Tuning a minibinder against ribosomal protein uS11c

The target is small ribosomal subunit protein uS11c from Welwitschia mirabilis: MKPRLLNSFRGYRYRYRYRYGYRRKKPEIRNIDKGIIHILASFNNTIITVTDVKGHVIYWSSAGACGFKGPKKGSAFAAQKATESVIYRVVIKRAAVLITGCGKGRDAALRVIQHNRIPIRAVVDITPNPHNGCRPPAKRRV

The starting design is a 64-residue minibinder: EEIRIKMYSNSLEEVFDWLRVLLPYITKSPVERITITEDENGNLKLILYLEDGSRVIVDIFPLQ

The site lies mostly on the target's strands. The binder's first strand pairs with one of them, forming backbone hydrogen bonds from Lys6 to target Val123 and from Tyr8 to target Arg121. Its first helix covers a largely nonpolar patch that includes target Ile36, Val53, Ala96 and Leu98. All structures and binding effects described here come from prediction, not measurement.

Each candidate is made from, and compared with, the parent sequence, meaning the best design so far. Residues belong to the binder unless marked as the target's.

We begin with Val21 to Tyr, which is predicted to bind about as tightly as the parent sequence. Valine in this helix position rests against target Ile36 and Val53, whereas tyrosine keeps only the latter. Target Lys34 gains a salt bridge to Asp17 but also a like-charged neighbour in Arg20, so gains and losses may cancel. Valine stays.

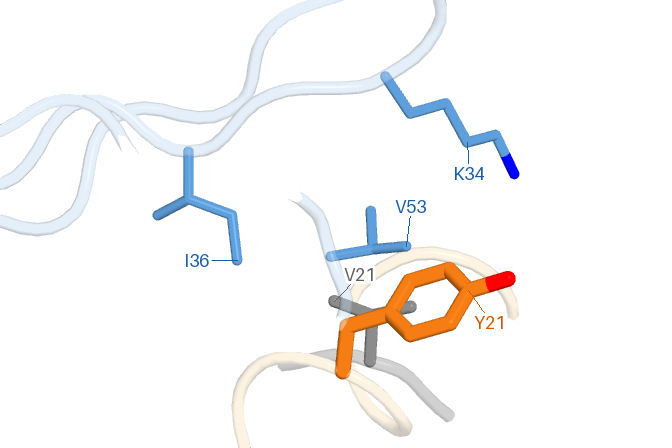
Val21 to Tyr beside target Lys34, Ile36 and Val53, with the old side chain gray, the new one orange and target residues blue. Only one of the repeated predictions is pictured each time, with dashes for its possible hydrogen bonds; the text goes by what most predictions agree on, which may be fewer bonds.

The Tyr8 to Asp candidate is expected to bind on par with the parent sequence. Aspartate gives up the ring's packing against target Arg121 but preserves the backbone hydrogen bond. Glu14 also stops packing on that arginine, while Glu1 reaches target His131, perhaps compensating. The replacement is not kept.

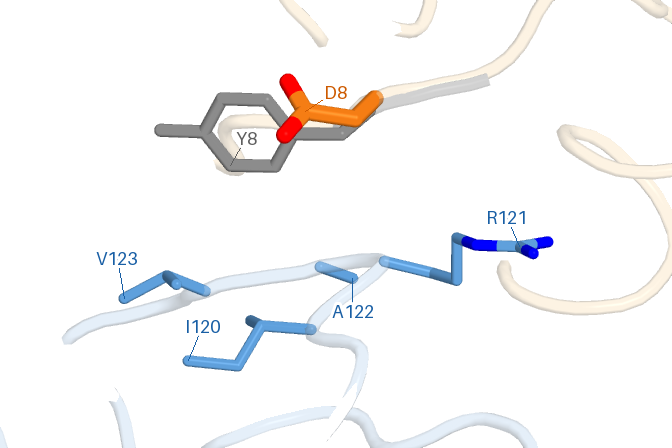
Tyr8 to Asp beside target Ile120 through Val123.

With Glu14 to Tyr, modelled binding probably deteriorates. Tyrosine still lies against target Arg121, but a hydrogen bond replaces the salt bridge, and Leu63 loses its hold on the same arginine. New contacts between Arg4 and target His131 apparently do not repay the lost charge pairing, so glutamate stays.

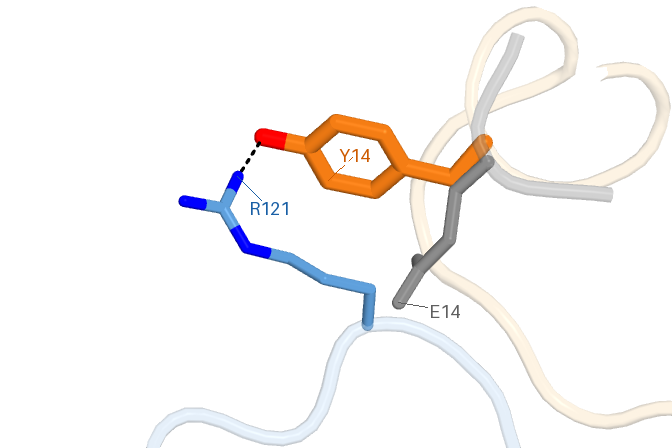
Glu14 to Tyr beside target Arg121, with the old binder laid onto the new pose.

Under Leu63 to Asp, the predicted interface becomes neither stronger nor weaker. This loop residue trades packing against target Arg121 for a salt bridge, while Glu14 ceases to pack there. The exchange seems even, and leucine is retained.

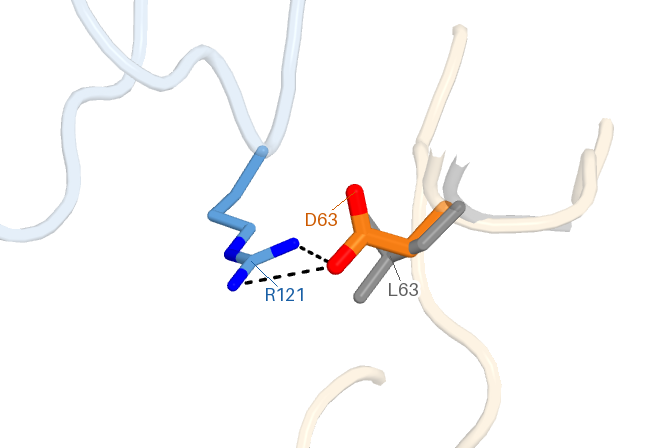
Leu63 to Asp beside target Arg121.

The Glu14 to Asp candidate is computed to bind about as tightly as the parent sequence, which stands. The shorter acid preserves both the packing and the salt bridge with target Arg121, and Asp17 pairs with target Lys34. Together with the tyrosine result, this suggests that charge matters more than length at position 14.

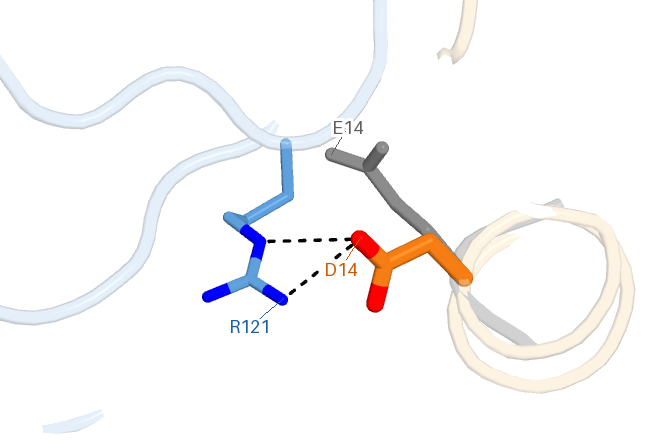
Glu14 to Asp beside target Arg121, with the old binder superposed on the new pose.

Ile26 to Asn is expected to give far weaker binding and is discarded. Isoleucine in the helix sits against target Val124, but the polar asparagine touches target Met1 instead. Neighbouring Tyr25 leaves target His38 and Leu98 for the target loop from Val53 to Gly55. Isoleucine therefore seems to anchor this end of the helix on nonpolar surface.

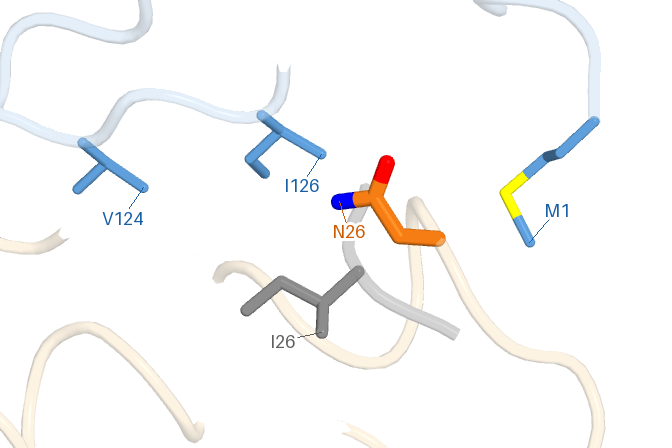
Ile26 to Asn with target Met1, Val124 and Ile126.

With Tyr8 to Trp, predicted binding improves. Tyrosine packs only against target Arg121, while the larger indole spreads across target Ile120, Arg121, Ala122 and Val123 with the backbone hydrogen bond intact. The extra buried surface likely outweighs the packing that Glu14 loses. Trp8 joins the parent sequence.

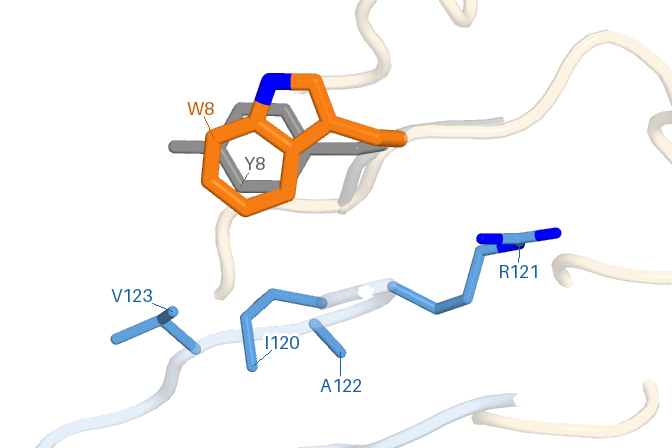
Tyr8 to Trp beside target Ile120 through Val123.

Under Val21 to Ile, the modelled interface is no stronger or weaker. Both branched side chains touch target Ile36 and Val53, and the added carbon finds no new partner. Valine remains.

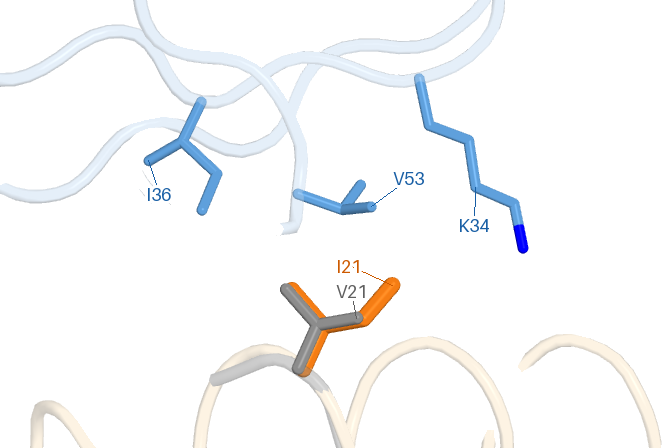
Val21 to Ile near target Lys34, Ile36 and Val53.

The Glu1 to Asp candidate is predicted to match the parent sequence and is set aside. Neither acid holds a steady contact with the target. Trp8 slips off target Ile120, apparently at little cost.

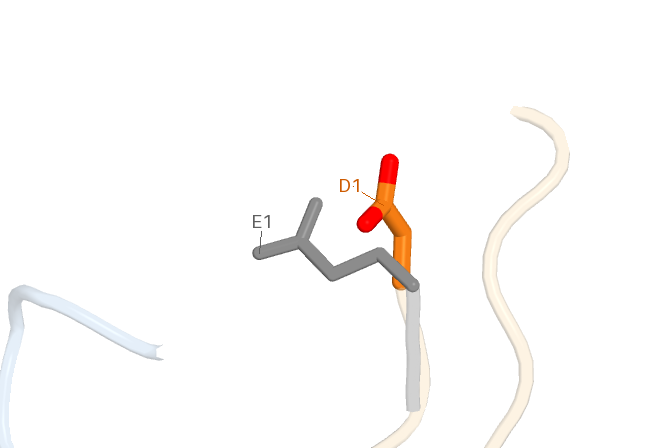
Glu1 to Asp, with no target residue close enough to draw.

Trp8 to Arg is expected to weaken binding greatly, so tryptophan stays. The broad indole packing disappears, and the strand pairing slides by two residues: position 8 now bonds to the backbone of target Val123, and Lys6 to that of target Asp125. Aspartate was tolerated here without a ring, so repulsion from target Arg121 may help drive the shift.

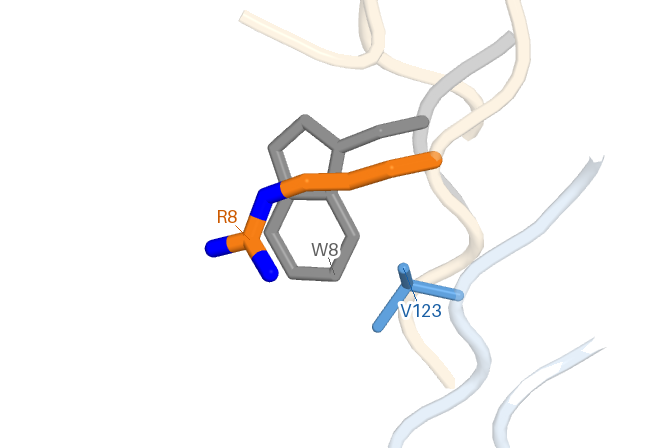
Trp8 to Arg beside target Val123, with the old binder laid onto the new pose.

With Tyr25 to Asn, computed binding holds steady. Tyrosine covers target Ile36, His38 and Leu98, while asparagine reaches only the last, and Trp8 loses target Ile120. The contacts do not explain why this costs so little. The parent sequence is unchanged.

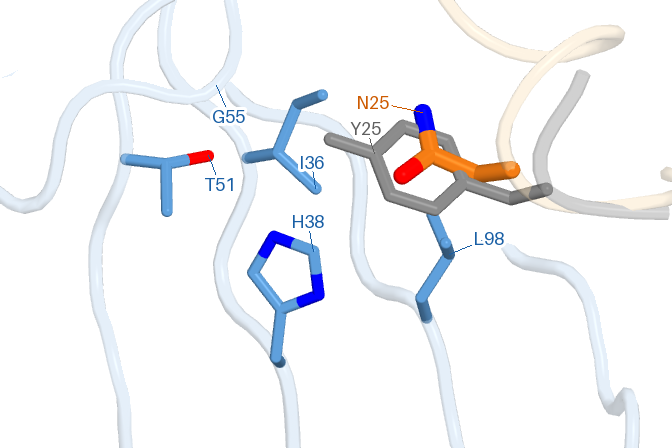
Tyr25 to Asn near target Ile36, His38 and Leu98.

Under Lys6 to Glu, the predicted interface keeps its strength, and lysine stays. Either residue bonds to target Val123 through the backbone, which may be why reversing the side chain's charge matters little.

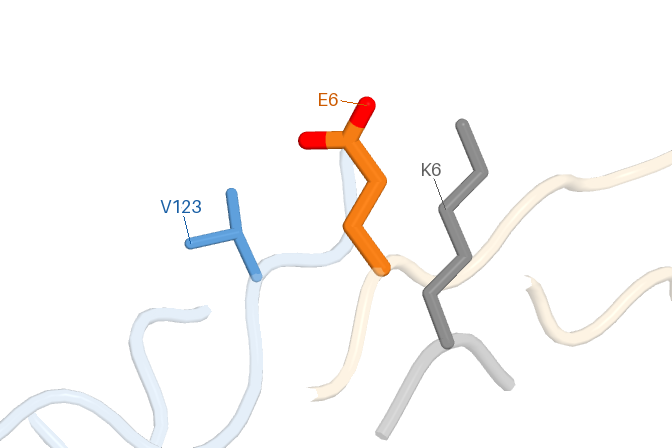
Lys6 to Glu beside target Val123.

The Ile3 to Tyr candidate is modelled to bind about as tightly as the parent sequence and is not adopted. Isoleucine only grazes target Val124 and Asp125, and tyrosine makes no lasting contact, so there seems little to lose.

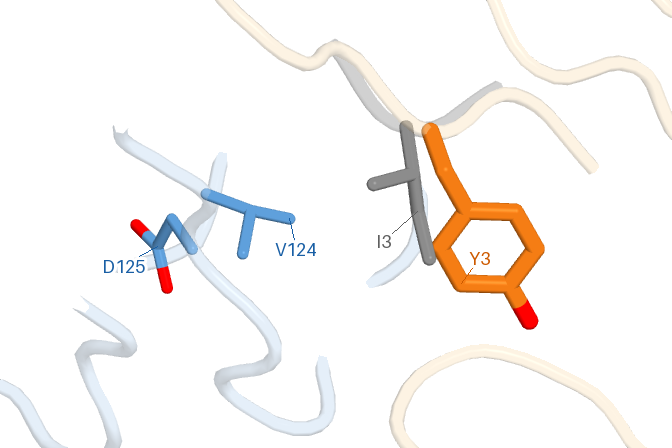
Ile3 to Tyr near target Val124 and Asp125.

Lys6 to Leu is expected to give slightly stronger binding. The backbone hydrogen bond to target Val123 persists and nothing new forms, so the contacts leave the gain unexplained. Leucine may suit the strand a little better than lysine or glutamate. Leu6 is carried forward with Trp8.

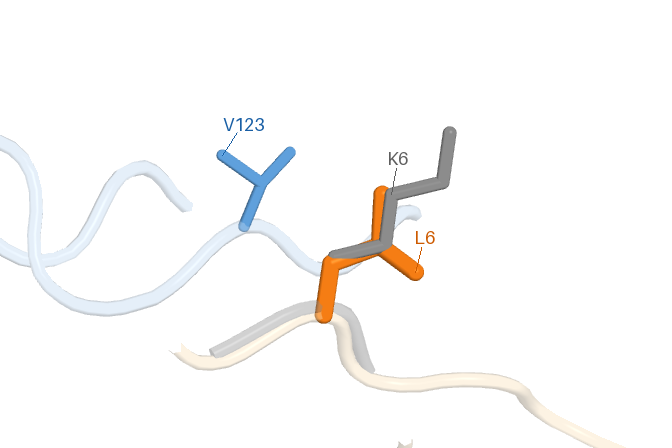
Lys6 to Leu beside target Val123.

With Ile3 to His, predicted binding holds level. Like tyrosine, histidine loses the faint touch on target Val124 and Asp125, again suggesting a peripheral position. Isoleucine is retained.

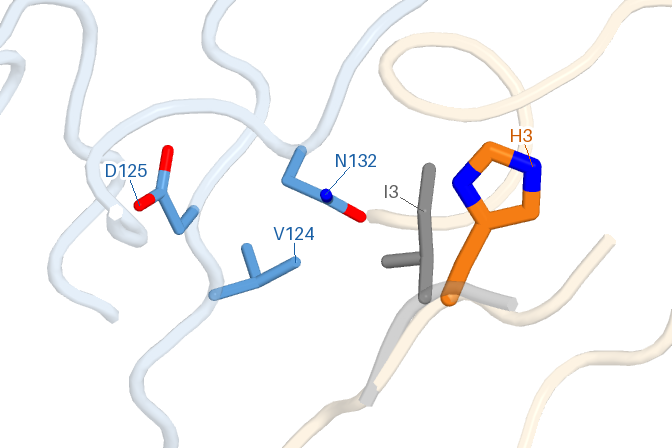
Ile3 to His near target Val124, Asp125 and Asn132.

Under Met7 to Asp, the modelled interface becomes far weaker. Methionine lies against target Ala122, whereas aspartate merely brushes target Ile120 and Arg121. Leu6 and Trp8 lose their backbone hydrogen bonds to the target, and Ile5 takes over the bond to target Val123. The strand plausibly slides to avoid burying a charge. Methionine stays.

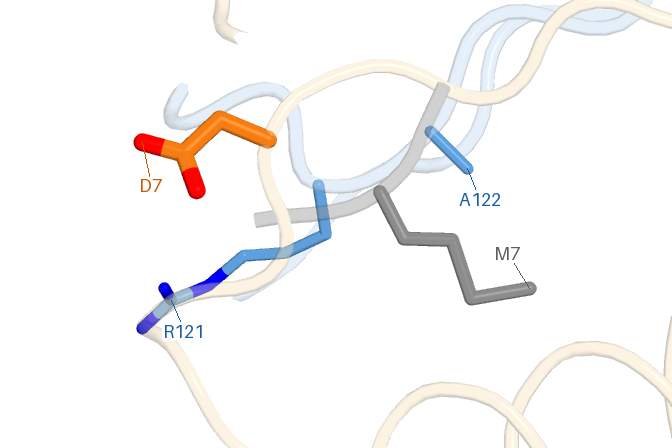
Met7 to Asp near target Arg121 and Ala122.

A candidate combining Val21 to Ile, Val56 to Ile and Asp59 to Gln is predicted to bind about as tightly as the parent sequence. Position 21 keeps target Ile36 and Val53, and Leu22 gains target Leu98. Positions 56 and 59, on the fourth strand, have no stable target contact before or after. None of these replacements is kept.

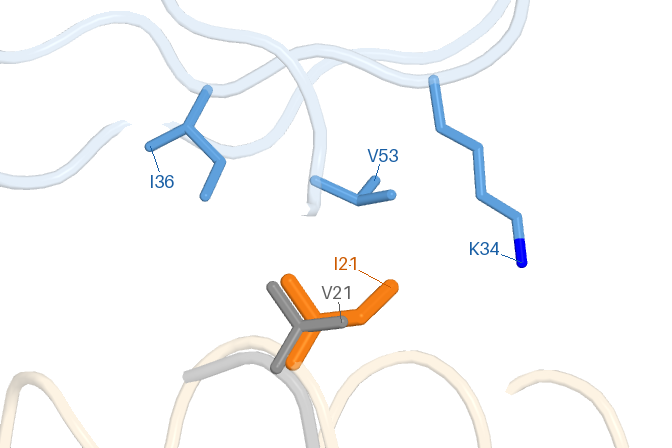
Val21 to Ile in the combined candidate, near target Lys34, Ile36 and Val53.

Together, Glu1 to Asp, Glu38 to Thr and Phe61 to Tyr are expected to give slightly stronger binding. Position 1 loses a marginal touch on target Pro130, and none of the new residues engages the target steadily, so the contacts offer no explanation. Asp1 alone was neutral in an earlier parent sequence, and no single replacement can be credited. All three are carried forward.

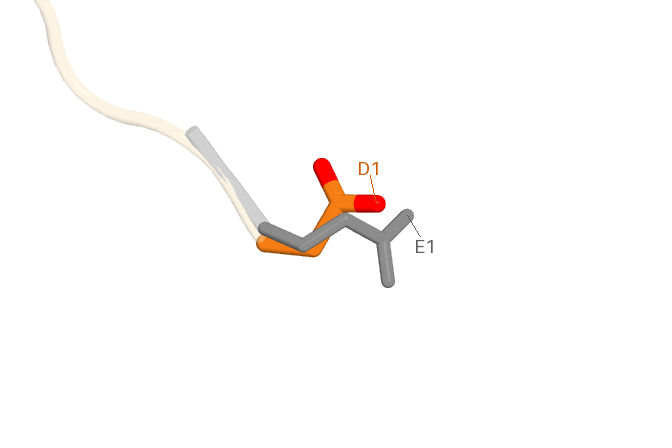
Glu1 to Asp in the combined candidate, with no target residue near enough to draw.

With Arg4 to Val, Trp18 to Thr and Leu63 to Trp, computed binding holds steady. Trp18 spans target Lys34, Arg94, Ala95, Ala96 and Arg121, whereas threonine hardly reaches target Ala122. Trp8 also loses target Ile120, and position 4 remains marginal. Trp63 keeps target Arg121 and adds target Pro119, which might offset the losses, although the effects cannot be separated. The parent sequence stands.

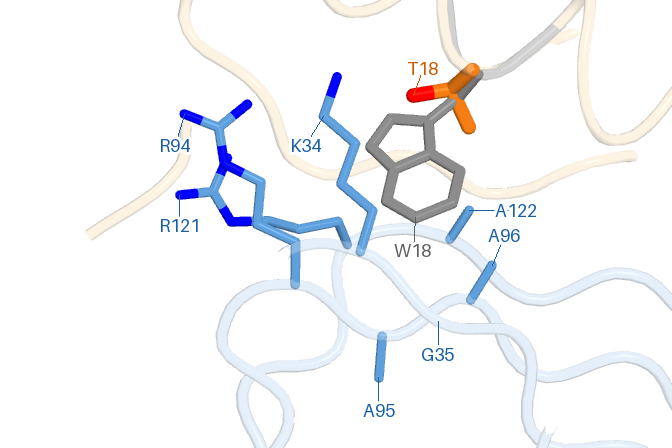
Trp18 to Thr among target Lys34, Arg94, Ala95, Ala96, Arg121 and Ala122.

The best design carries Glu1 to Asp, Lys6 to Leu, Tyr8 to Trp, Glu38 to Thr and Phe61 to Tyr. It is predicted to bind far better than the starting design, with a confidently modelled interface.

Its sequence is: DEIRILMWSNSLEEVFDWLRVLLPYITKSPVERITITTDENGNLKLILYLEDGSRVIVDIYPLQ

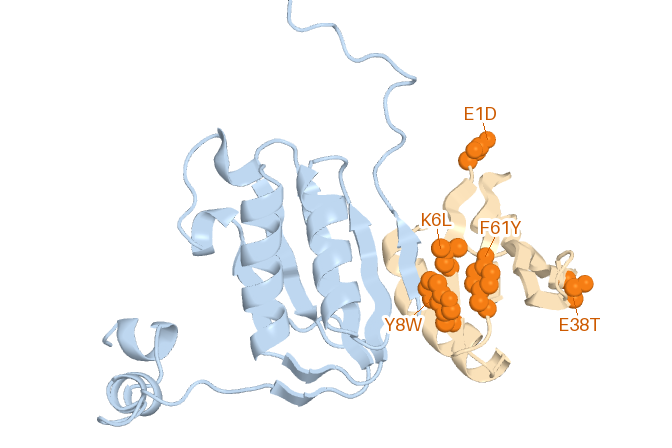
The final complex, with the target pale blue, the binder pale orange and side chains that differ from the start as orange spheres.

Against this target, the predictions favor a binder strand held in register by backbone hydrogen bonds from positions 6 and 8 to target Val123 and Arg121. Tryptophan at 8 gives the clearest single gain, and leucine at 6 a slight one. Nonpolar side chains supply the neighbouring packing, with Met7 on target Ala122, and Ile5 and Ile26 on target Val124.

On the helix, the predictions probably favor an acid of either length at 14, where the final glutamate pairs with target Arg94 and Arg121. Trp18, Val21, Leu22 and Tyr25 cover the adjoining surface, although 21 and 25 tolerate the replacements tried, and 18 is changed only in combination. Positions 3 and 63 also appear permissive. The choices to avoid are aspartate at 7, arginine at 8 and asparagine at 26, each of which rearranges the modelled interface and sharply weakens predicted binding.